Mutating an antibody against an Asp23/Gls24 family protein

The target is an Asp23/Gls24 family envelope stress response protein from Intrasporangiaceae, or possibly one domain of it. The site centres on a helix and the loop leading into it, and the binder is an antibody Fv. All structures and outcomes here are model predictions, so experiments might show something different.

Target sequence: MFPSAGSDSADTLVVREWVLVGQLREVVVGIAGVTPTQIVVGLDANQCVSARVHITATYGAVLADAAGTVRDAVGATLVDLLGSDALPEDGVPVDVVIDDITP

Starting antibody: VH: QVQLQQSGGGSVKPGGSLKLSCSASGFTSSGSGDSWVRQTPEKRLEWVASMVSEDDIYYPDTVKGRFTISRDTVKNIVYLQMSSLRSEDTAMYYCVRVEVVGEYWGQGTTVTVSS VL: DVLLTQTPLSLPVSLGEQASISCRSSQSLVDSNGNNSLEWYLQKPGQSPKLLIYKASNRASGVPDRFSGSGSGTDFTLKISRVEAEDLGIYYCFQDYQFPFTFGGGTKLEIK

The two are predicted to dock like this:
Amino acid sequence: MFPSAGSDSADTLVVREWVLVGQLREVVVGIAGVTPTQIVVGLDANQCVSARVHITATYGAVLADAAGTVRDAVGATLVDLLGSDALPEDGVPVDVVIDDITP
Amino acid sequence: QVQLQQSGGGSVKPGGSLKLSCSASGFTSSGSGDSWVRQTPEKRLEWVASMVSEDDIYYPDTVKGRFTISRDTVKNIVYLQMSSLRSEDTAMYYCVRVEVVGEYWGQGTTVTVSS
Amino acid sequence: DVLLTQTPLSLPVSLGEQASISCRSSQSLVDSNGNNSLEWYLQKPGQSPKLLIYKASNRASGVPDRFSGSGSGTDFTLKISRVEAEDLGIYYCFQDYQFPFTFGGGTKLEIK
């Protein structure tokens, strides 16, 4: 059962996690100039679905653009996989953390 | 509708190789993980491989180094390449496509490893 | 590795009776989200296994409500409130909490 407004257990994300995280990683791998290192999906302090995506970025990339592209792609993928009923109206909160910059 | 159709099984001597295929049809563009599960003659079920992407491939120690899961995303086929086969690998092999909350199983294909 | 122990190995029942199958894990299956990463499958004679319950208590699509899963941590139960002939077969528990993924040994549900 996915978390949603009116769900019995908004405190849990009822999904096959290995599939969900793996799908998000593949989406991020498809974005030029970044390499995913870790992805965590869970509930934030407001009991809404959220994701934190760690990446390594290529030197010379505009980091704000790269982070924005990752955020949008992950958010859209979560909507597609979990359904819009389970997610905030204005999109899933996705934090992008740039762990390293490589040439 | 959604179907997983398997092929490629058979009989082989110990030390031999086989490549199993699992053709998927009727799926929409949902994310999935692909797995292989085998059932021994004693009816025990054993997980043997999973793949979500090229960066997410997993095996138990019993088959690691001998079995390789792969897929052709254009043809929508999942493979299990088996090498250095042993009598203990004799089983019915199932491909399994796991979605976030659902899953689908192929019909099974038999692999027999015997002298 | 996570060891799953199912009891009983064989469960004879009369049609219409309640059936209860136990799965015990060698370690807790509760993940950081509070989910129990335990599934139940039924394999009917001559068929592939079919998912009945995921995350300990959630019925898969198309599974009748006479099937229910419960338990948390290391002790899990599958109940069938009124056994029908189509429910006969071998039941397996399975964990995808950590690699390697593992199955229980199976419980054969059969007519008394």
């Amino acid at each position: 059962m996915f978390p949603s407004a009116g769900s019995d257990s908004a405190d849990t994300l009822v999904v096959r996690e290995w599939v969900l995280v793996g799908q998000l990683r593949e989406v991020v791998v498809g974005i030029a100039g970044v390499t995913p290192t870790q992805i965590v999906v869970g509930l934030d302090a407001n009991q809404c679905v959220s994701a934190r995506v760690h990446i390594t970025a290529t030197y010379g990339a505009v980091l704000a653009d790269a982070a924005g592209t990752v955020r949008d792609a992950v958010g859209a993928t979560l909507v597609d996989l979990l359904g819009s009923d389970a997610l905030p109206e204005d999109g899933v909160p996705v934090d992008v953390v740039i762990d390293d910059i490589t040439p | 509708q959604v179907q997983l159709q398997q092929s490629g099984g058979g009989s082989v001597k110990p030390g031999g190789s086989l490549k199993l295929s699992c053709s998927a049809s009727g799926f929409t563009s949902s994310g999935s993980g692909d797995s292989w599960v085998r059932q021994t003659p004693e009816k025990r079920l054993e997980w043997v491989a999973s793949m979500v992407s090229e960066d997410d491939i997993y095996y138990p120690d019993t088959v690691k180094g001998r079995f390789t899961i792969s897929r052709d995303t254009v043809k929508n086929i999942v493979y299990l390449q088996m090498s250095s086969l042993r009598s203990e690998d004799t089983a019915m092999y199932y491909c399994v496509r796991v979605e976030v909350v659902g899953e689908y199983w192929g019909q099974g294909t038999t692999v027999t490893v015997s002298s | 590795d996570v060891l799953l122990t199912q009891t009983p190995l064989s469960l004879p029942v009369s049609l219409g009776e309640q059936a209860s199958i136990s799965c015990r894990s060698s370690q807790s299956l509760v993940d950081s989200n509070g989910n129990n990463s335990l599934e139940w499958y039924l394999q009917k004679p001559g068929q592939s296994p079919k998912l009945l319950i995921y995350k300990a208590s959630n019925r898969a699509s198309g599974v009748p409500d006479r099937f229910s899963g419960s338990g948390s941590g290391t002790d899990f139960t599958l109940k069938i409130s009124r056994v029908e002939a189509e429910d006969l077969g071998i039941y397996y528990c399975f964990q995808d909490y950590q690699f390697p993924f593992t199955f229980g040994g199976g419980t054969k549900l059969e007519i008394k």

Numbering runs sequentially along each chain rather than following an antibody scheme. Antibody residues are labelled heavy or light, and all others belong to the target.

1. Heavy D56 forms a salt bridge with target R25, heavy V98 rests against R16, W18 and V19, and light F101 lies against W18. What happens when heavy D56K, heavy V98A and light F101G are made together in the starting design? Prediction: The variant is inferior by the score and is set aside. The model cannot place it reliably on the target. Lysine would bring a positive charge up to R25, and the smaller side chains would cover less of W18. Any of these changes could be responsible.

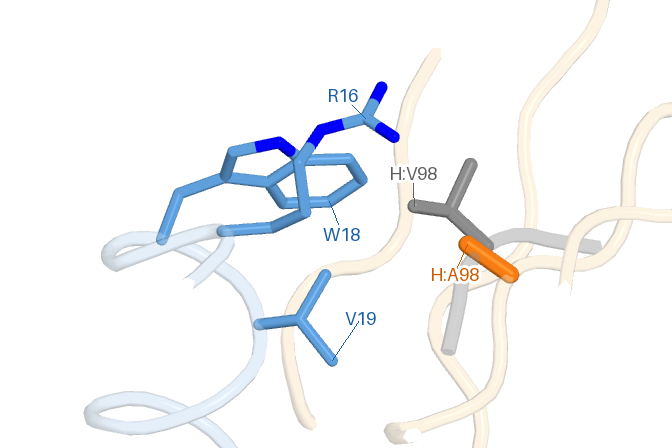
Heavy V98A is laid onto the earlier pose beside target R16, W18 and V19, with the old side chain gray, the new one orange and target residues blue. Throughout, dashed lines are the polar contacts of just the one model drawn; the text goes by what most predictions agree on, which may be fewer bonds.

2. Heavy G33, in CDR-H1, only grazes target W18 and V19. How does heavy G33L compare with the starting design? Prediction: Predicted affinity falls sharply, and the mutation is dropped. No dependable pose emerges. Leucine suits hydrophobic neighbours in principle, so the likely trouble is too little room for its branched side chain.

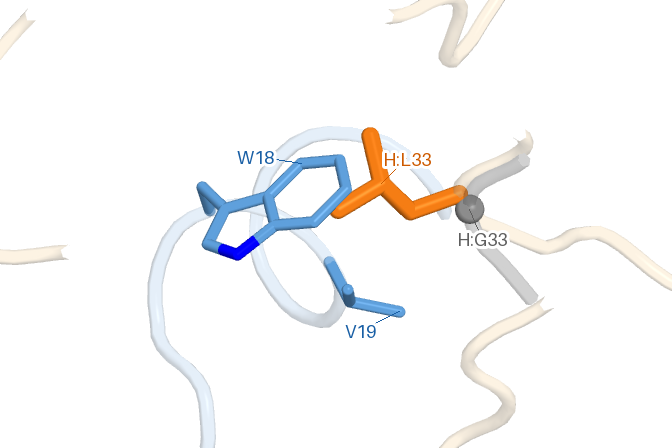
Heavy G33L is laid onto the earlier pose next to target W18 and V19.

3. Heavy E99 brushes target R16 and V19, heavy G102 has no lasting contact, and light Y54 leans on V14. What do heavy E99L, heavy G102D and light Y54K do? Prediction: The predicted effect is positive, and this becomes the best design so far. Heavy D102 makes a backbone hydrogen bond with R16, while heavy L99 and light K54 touch the same residues as their predecessors. Light K55 gains a salt bridge with E17, and light N58 meets V14. Some contacts go, including the hydrogen bond from light N33 to E17 and the salt bridge from light D96 to R16. The rearranged polar network may fit better overall, but no single mutation can be credited.

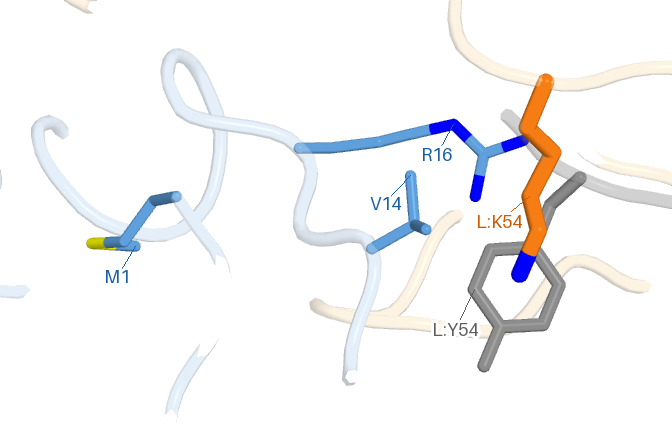
Light Y54K is shown with target M1, V14 and R16.

4. Heavy D56 pairs with target R25, heavy L99 skims R16 and V19, and light D96 packs against and hydrogen-bonds to W18. What follows from heavy D56E, heavy L99E and light D96S? Prediction: The variant is predicted to bind far more weakly and is discarded. Its position on the target is uncertain. Glutamate keeps the charge of heavy D56 but reaches farther, and serine removes an acid near R16. Neither effect can be separated from the reversal at heavy 99.

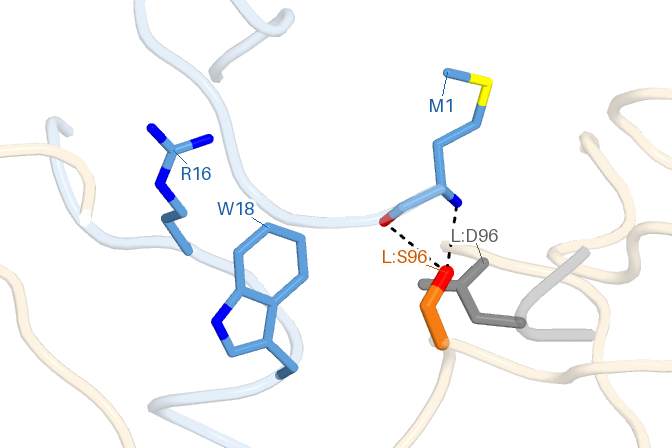
Light D96S is shown with target M1, R16 and W18.

5. Heavy S50 sits against target W18. What is the effect of the extra methyl group in heavy S50T? Prediction: Predicted affinity is about unchanged, so serine stays. Threonine still meets W18, and heavy V100 picks up L20. However, heavy V52 and heavy D56 lose their packing on Q23 and R25, and light N33 loses its hydrogen bond to the V41 backbone. The methyl seems to be accommodated with no net benefit.

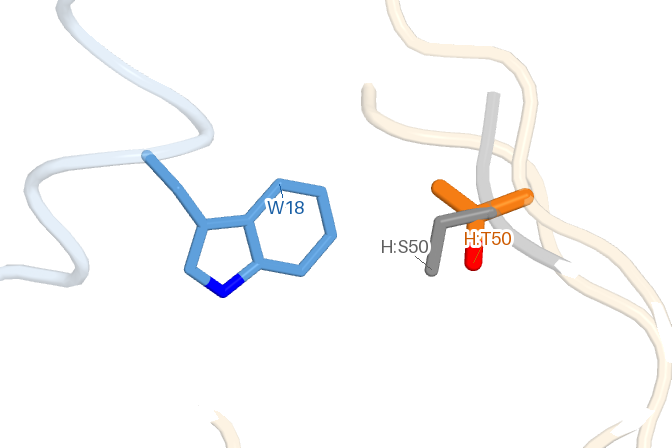
Heavy S50T is shown beside target W18.

6. In the best design so far, heavy S32 makes only glancing contact with target V19 and Q23. How does heavy S32Y fare? Prediction: Predicted affinity rises, and the tyrosine is carried forward. Heavy Y32 makes a backbone hydrogen bond with Q23, while heavy V52 gives one up. The gain belongs to this mutation, though that exchange hardly explains it. The larger side chain may help settle CDR-H1 against the helix.

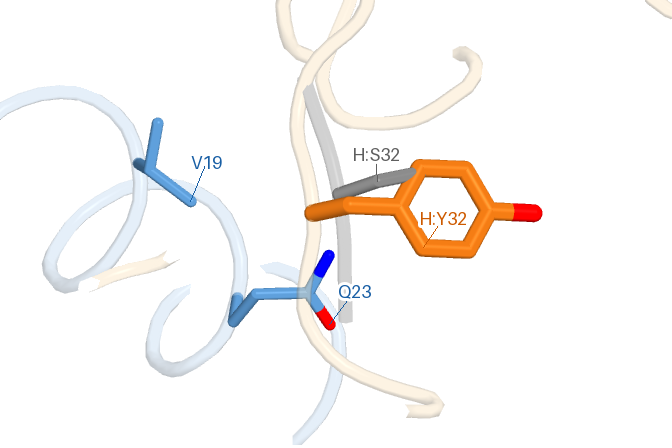
Heavy S32Y is shown with target V19 and Q23.

7. Heavy G33 still lies at the fringe of target W18 and V19. What does heavy G33A do there? Prediction: The variant is about level by the score, and glycine is retained. Alanine packs against both residues, and hydrogen bonds appear between heavy D102 and R16 and between light D96 and W18. These additions bring no clear advantage. Taken with the leucine result, this suggests room for a methyl group but little more.

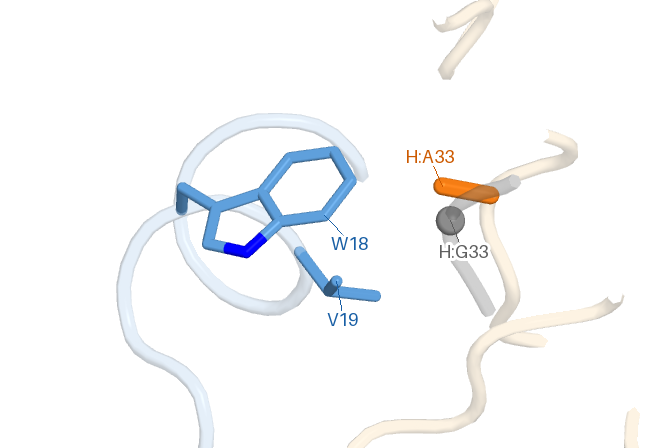
Heavy G33A is shown with target W18 and V19.

8. Heavy S53 rests on target E26, heavy V101 grazes L13, V14 and V15, and light D31 sits near the like charge of E17. What comes of heavy S53G, heavy V101T and light D31T? Prediction: Predicted affinity increases, making this the best design so far. Light T31 packs against E17 and hydrogen-bonds to it. Heavy G53 and heavy T101 touch the target only faintly, but heavy D55 and heavy D56 gain backbone hydrogen bonds with E26. Heavy D55 also comes near that residue's negative charge, and light E39 loses a salt bridge with R16. Trading repulsion at E17 for a hydrogen bond plausibly helps, as might a closer approach of CDR-H2, though the mutations are not tested separately.

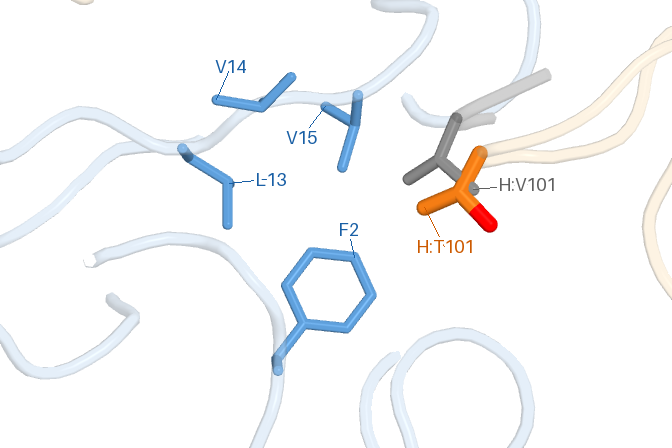
Heavy V101T is shown with target F2, L13, V14 and V15.

9. Heavy G31 brushes target Q23 and L81, heavy G33 brushes W18 and V19, and light F101 packs against W18. What is the result of heavy G31M, heavy G33N and light F101K? Prediction: The predicted effect is strongly negative, and none is kept. The model finds no convincing arrangement for the complex. Replacing both glycines may crowd CDR-H1, and lysine would put a charge where an aromatic ring covered W18.

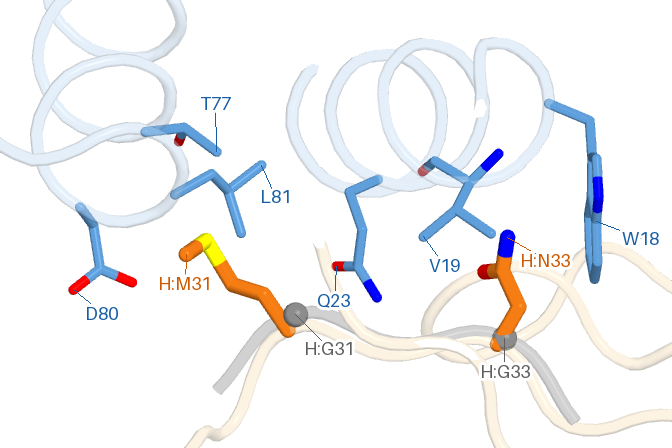
Heavy G31M and heavy G33N are laid onto the earlier pose among target W18, V19, Q23, T77, D80 and L81.

10. Heavy G33 and heavy L99 both skim target V19, along with W18 and R16 respectively. Light N33 hydrogen-bonds to E17 and the V41 backbone. How do heavy G33R, heavy L99N and light N33S perform? Prediction: Predicted affinity decreases steeply, so the variant is left behind. It has no trustworthy pose. Arginine at heavy 33 fits the suspicion of crowding, but serine at light 33 may also be too short to reach both partners.

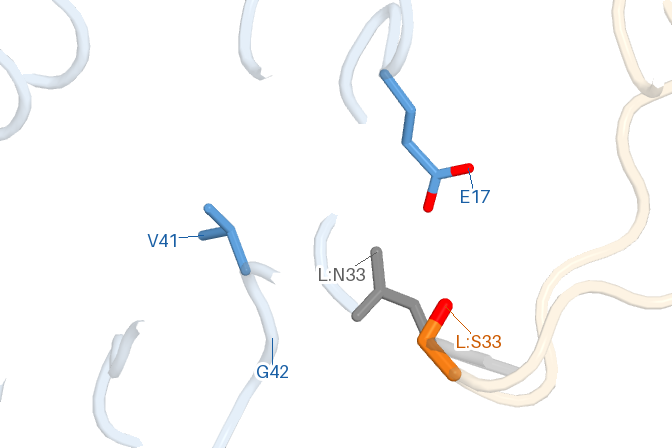
Light N33S is laid onto the earlier pose near target E17, V41 and G42.

11. Heavy D56 bridges to target R25 and contacts E26, heavy T101 grazes V14 and V15, and light D96 forms a salt bridge with R16 while packing against W18. What happens with heavy D56G, heavy T101A and light D96Q? Prediction: The variant is far inferior by the score and is not adopted. Heavy G56 has no stable contact. Light Q96 packs against and hydrogen-bonds to W18, heavy A101 gains a backbone hydrogen bond with R16, and light N33 reaches G42 and L43. Losing the salt bridges to both arginines probably outweighs these gains, and hydrogen bonds to D80, E26 and E17 disappear too.

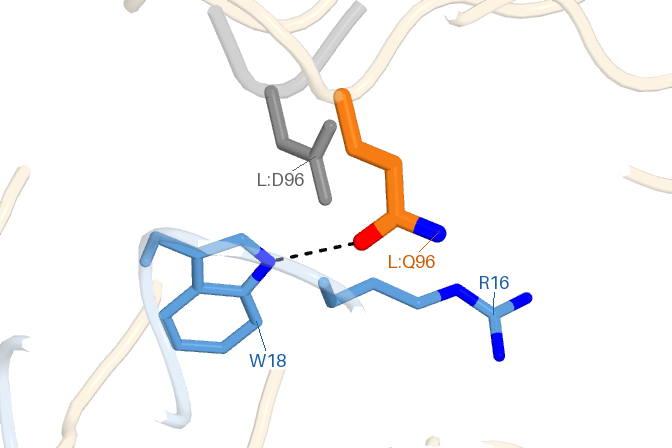
Light D96Q is shown with target R16 and W18.

12. Heavy S50 touches target W18, heavy V98 fits against R16, W18 and V19, and light N35 hydrogen-bonds to T12 and the L13 backbone. What do heavy S50F, heavy V98I and light N35V bring? Prediction: Predicted affinity drops a long way, and all are rejected. The docking becomes unreliable. Added bulk may overfill the space around W18, and the valine side chain cannot make asparagine's hydrogen bonds.

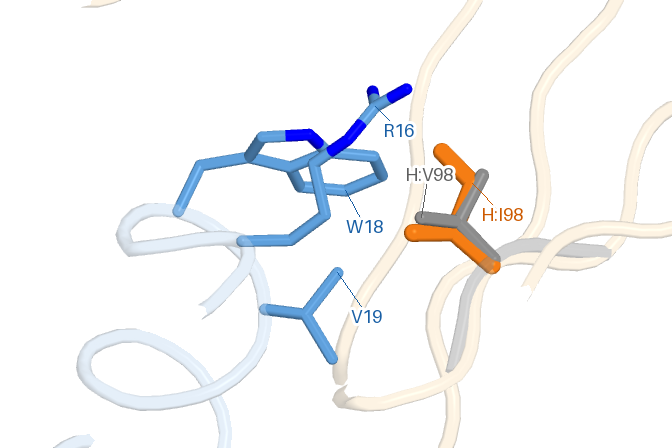
Heavy V98I is laid onto the earlier pose against target R16, W18 and V19.

13. Heavy G31 lightly touches target Q23 and L81, light N35 bonds to T12 and L13, and light F94 just reaches R16. How do heavy G31V, light N35L and light F94Q compare with the best design so far? Prediction: This variant is predicted to bind more weakly and goes no further. Heavy V31 packs against Q23 and L81, and light Q94 remains marginal. Light L35 loses steady contact, and hydrogen bonds elsewhere to D80, Q23 and E17 vanish. The new packing apparently fails to repay the lost polar contacts.

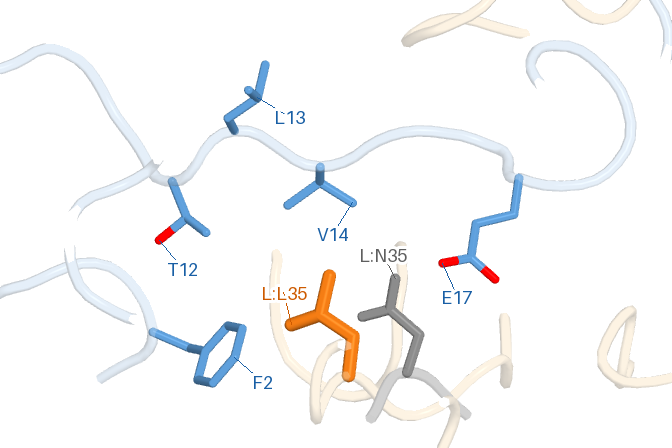
Light N35L is shown with target F2, T12, L13, V14 and E17.

14. Heavy D56 pairs with target R25, but it also packs against and makes a backbone hydrogen bond with the like-charged E26. What does heavy D56T do alone? Prediction: The predicted effect is negative, so aspartate remains. Threonine keeps the backbone hydrogen bond and adds another to E26, but the salt bridge is gone. Attraction to R25 appears to be worth more than relief from repulsion by E26.

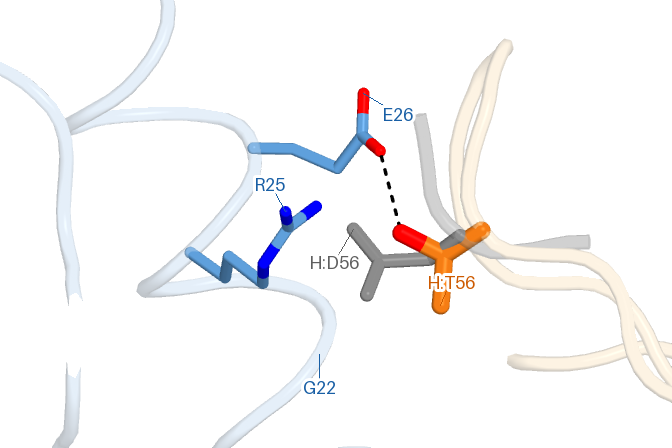
Heavy D56T is shown with target G22, R25 and E26.

15. Light N35 bonds to target T12 and L13, light N58 lies against V14, and light D96 engages R16 and W18. What follows from light N35K, light N58S and light D96Y? Prediction: Predicted affinity falls heavily, and the variant is not kept. Light K35 only grazes Q47, light S58 scarcely reaches V14, and light Y96 packs against R16 without pairing with its charge. Light E39 gains a salt bridge with R16, but light T31 loses hold of E17. A weakened light-chain grip on the loop is the likely cause.

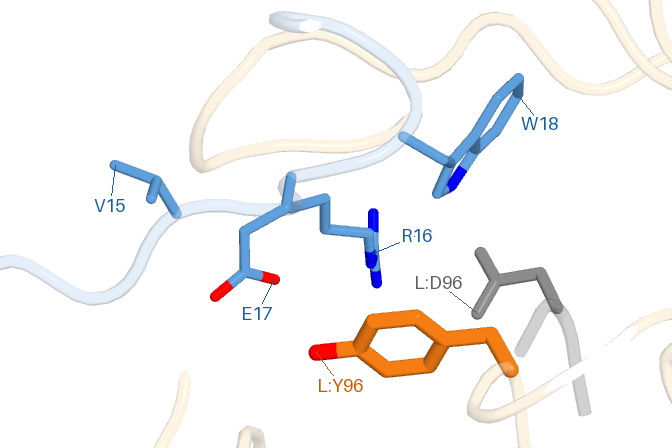
Light D96Y is shown with target V15, R16, E17 and W18.

The best design overall is variant 8, which carries heavy S32Y, S53G, E99L, V101T and G102D with light D31T and Y54K. It is predicted to bind far more tightly than the start, and its interface is modelled with confidence.

Final antibody: VH: QVQLQQSGGGSVKPGGSLKLSCSASGFTSSGYGDSWVRQTPEKRLEWVASMVGEDDIYYPDTVKGRFTISRDTVKNIVYLQMSSLRSEDTAMYYCVRVLVTDEYWGQGTTVTVSS VL: DVLLTQTPLSLPVSLGEQASISCRSSQSLVTSNGNNSLEWYLQKPGQSPKLLIKKASNRASGVPDRFSGSGSGTDFTLKISRVEAEDLGIYYCFQDYQFPFTFGGGTKLEIK

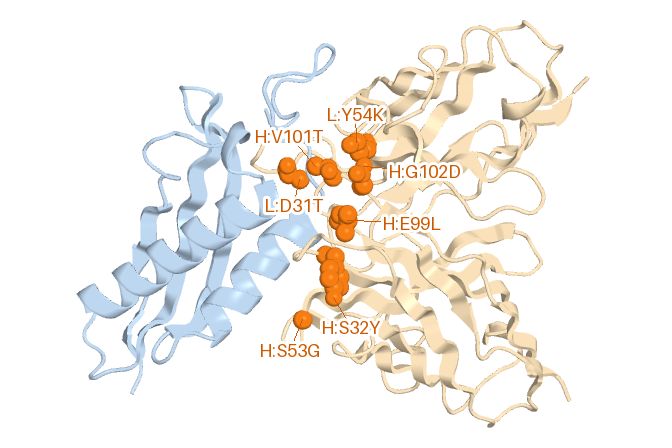
The final complex has the target in pale blue, the binder in pale orange and the side chains that differ from the start as orange spheres.

For this target, the predictions favor a close fit around W18, supplied by heavy S50, heavy V52, heavy V98 and light F101, with only glycine or alanine at heavy 33. They favor acids facing the arginines: heavy D56 for R25, and light D96 and heavy E103 for R16. Heavy V100 adds packing on V15 and a backbone bond to R16. Neutral hydrogen-bonding side chains suit E17 and the T12–L13 stretch, as light T31, light N33 and light N35 illustrate, and tyrosine is preferred to serine at heavy 32, beside Q23.

The clearest things to avoid, each supported by a single mutation, are bulk at heavy 33 and loss of the charge at heavy 56. Combined mutations also caution against replacing light N35 or light D96, and against stripping or overfilling the surroundings of W18.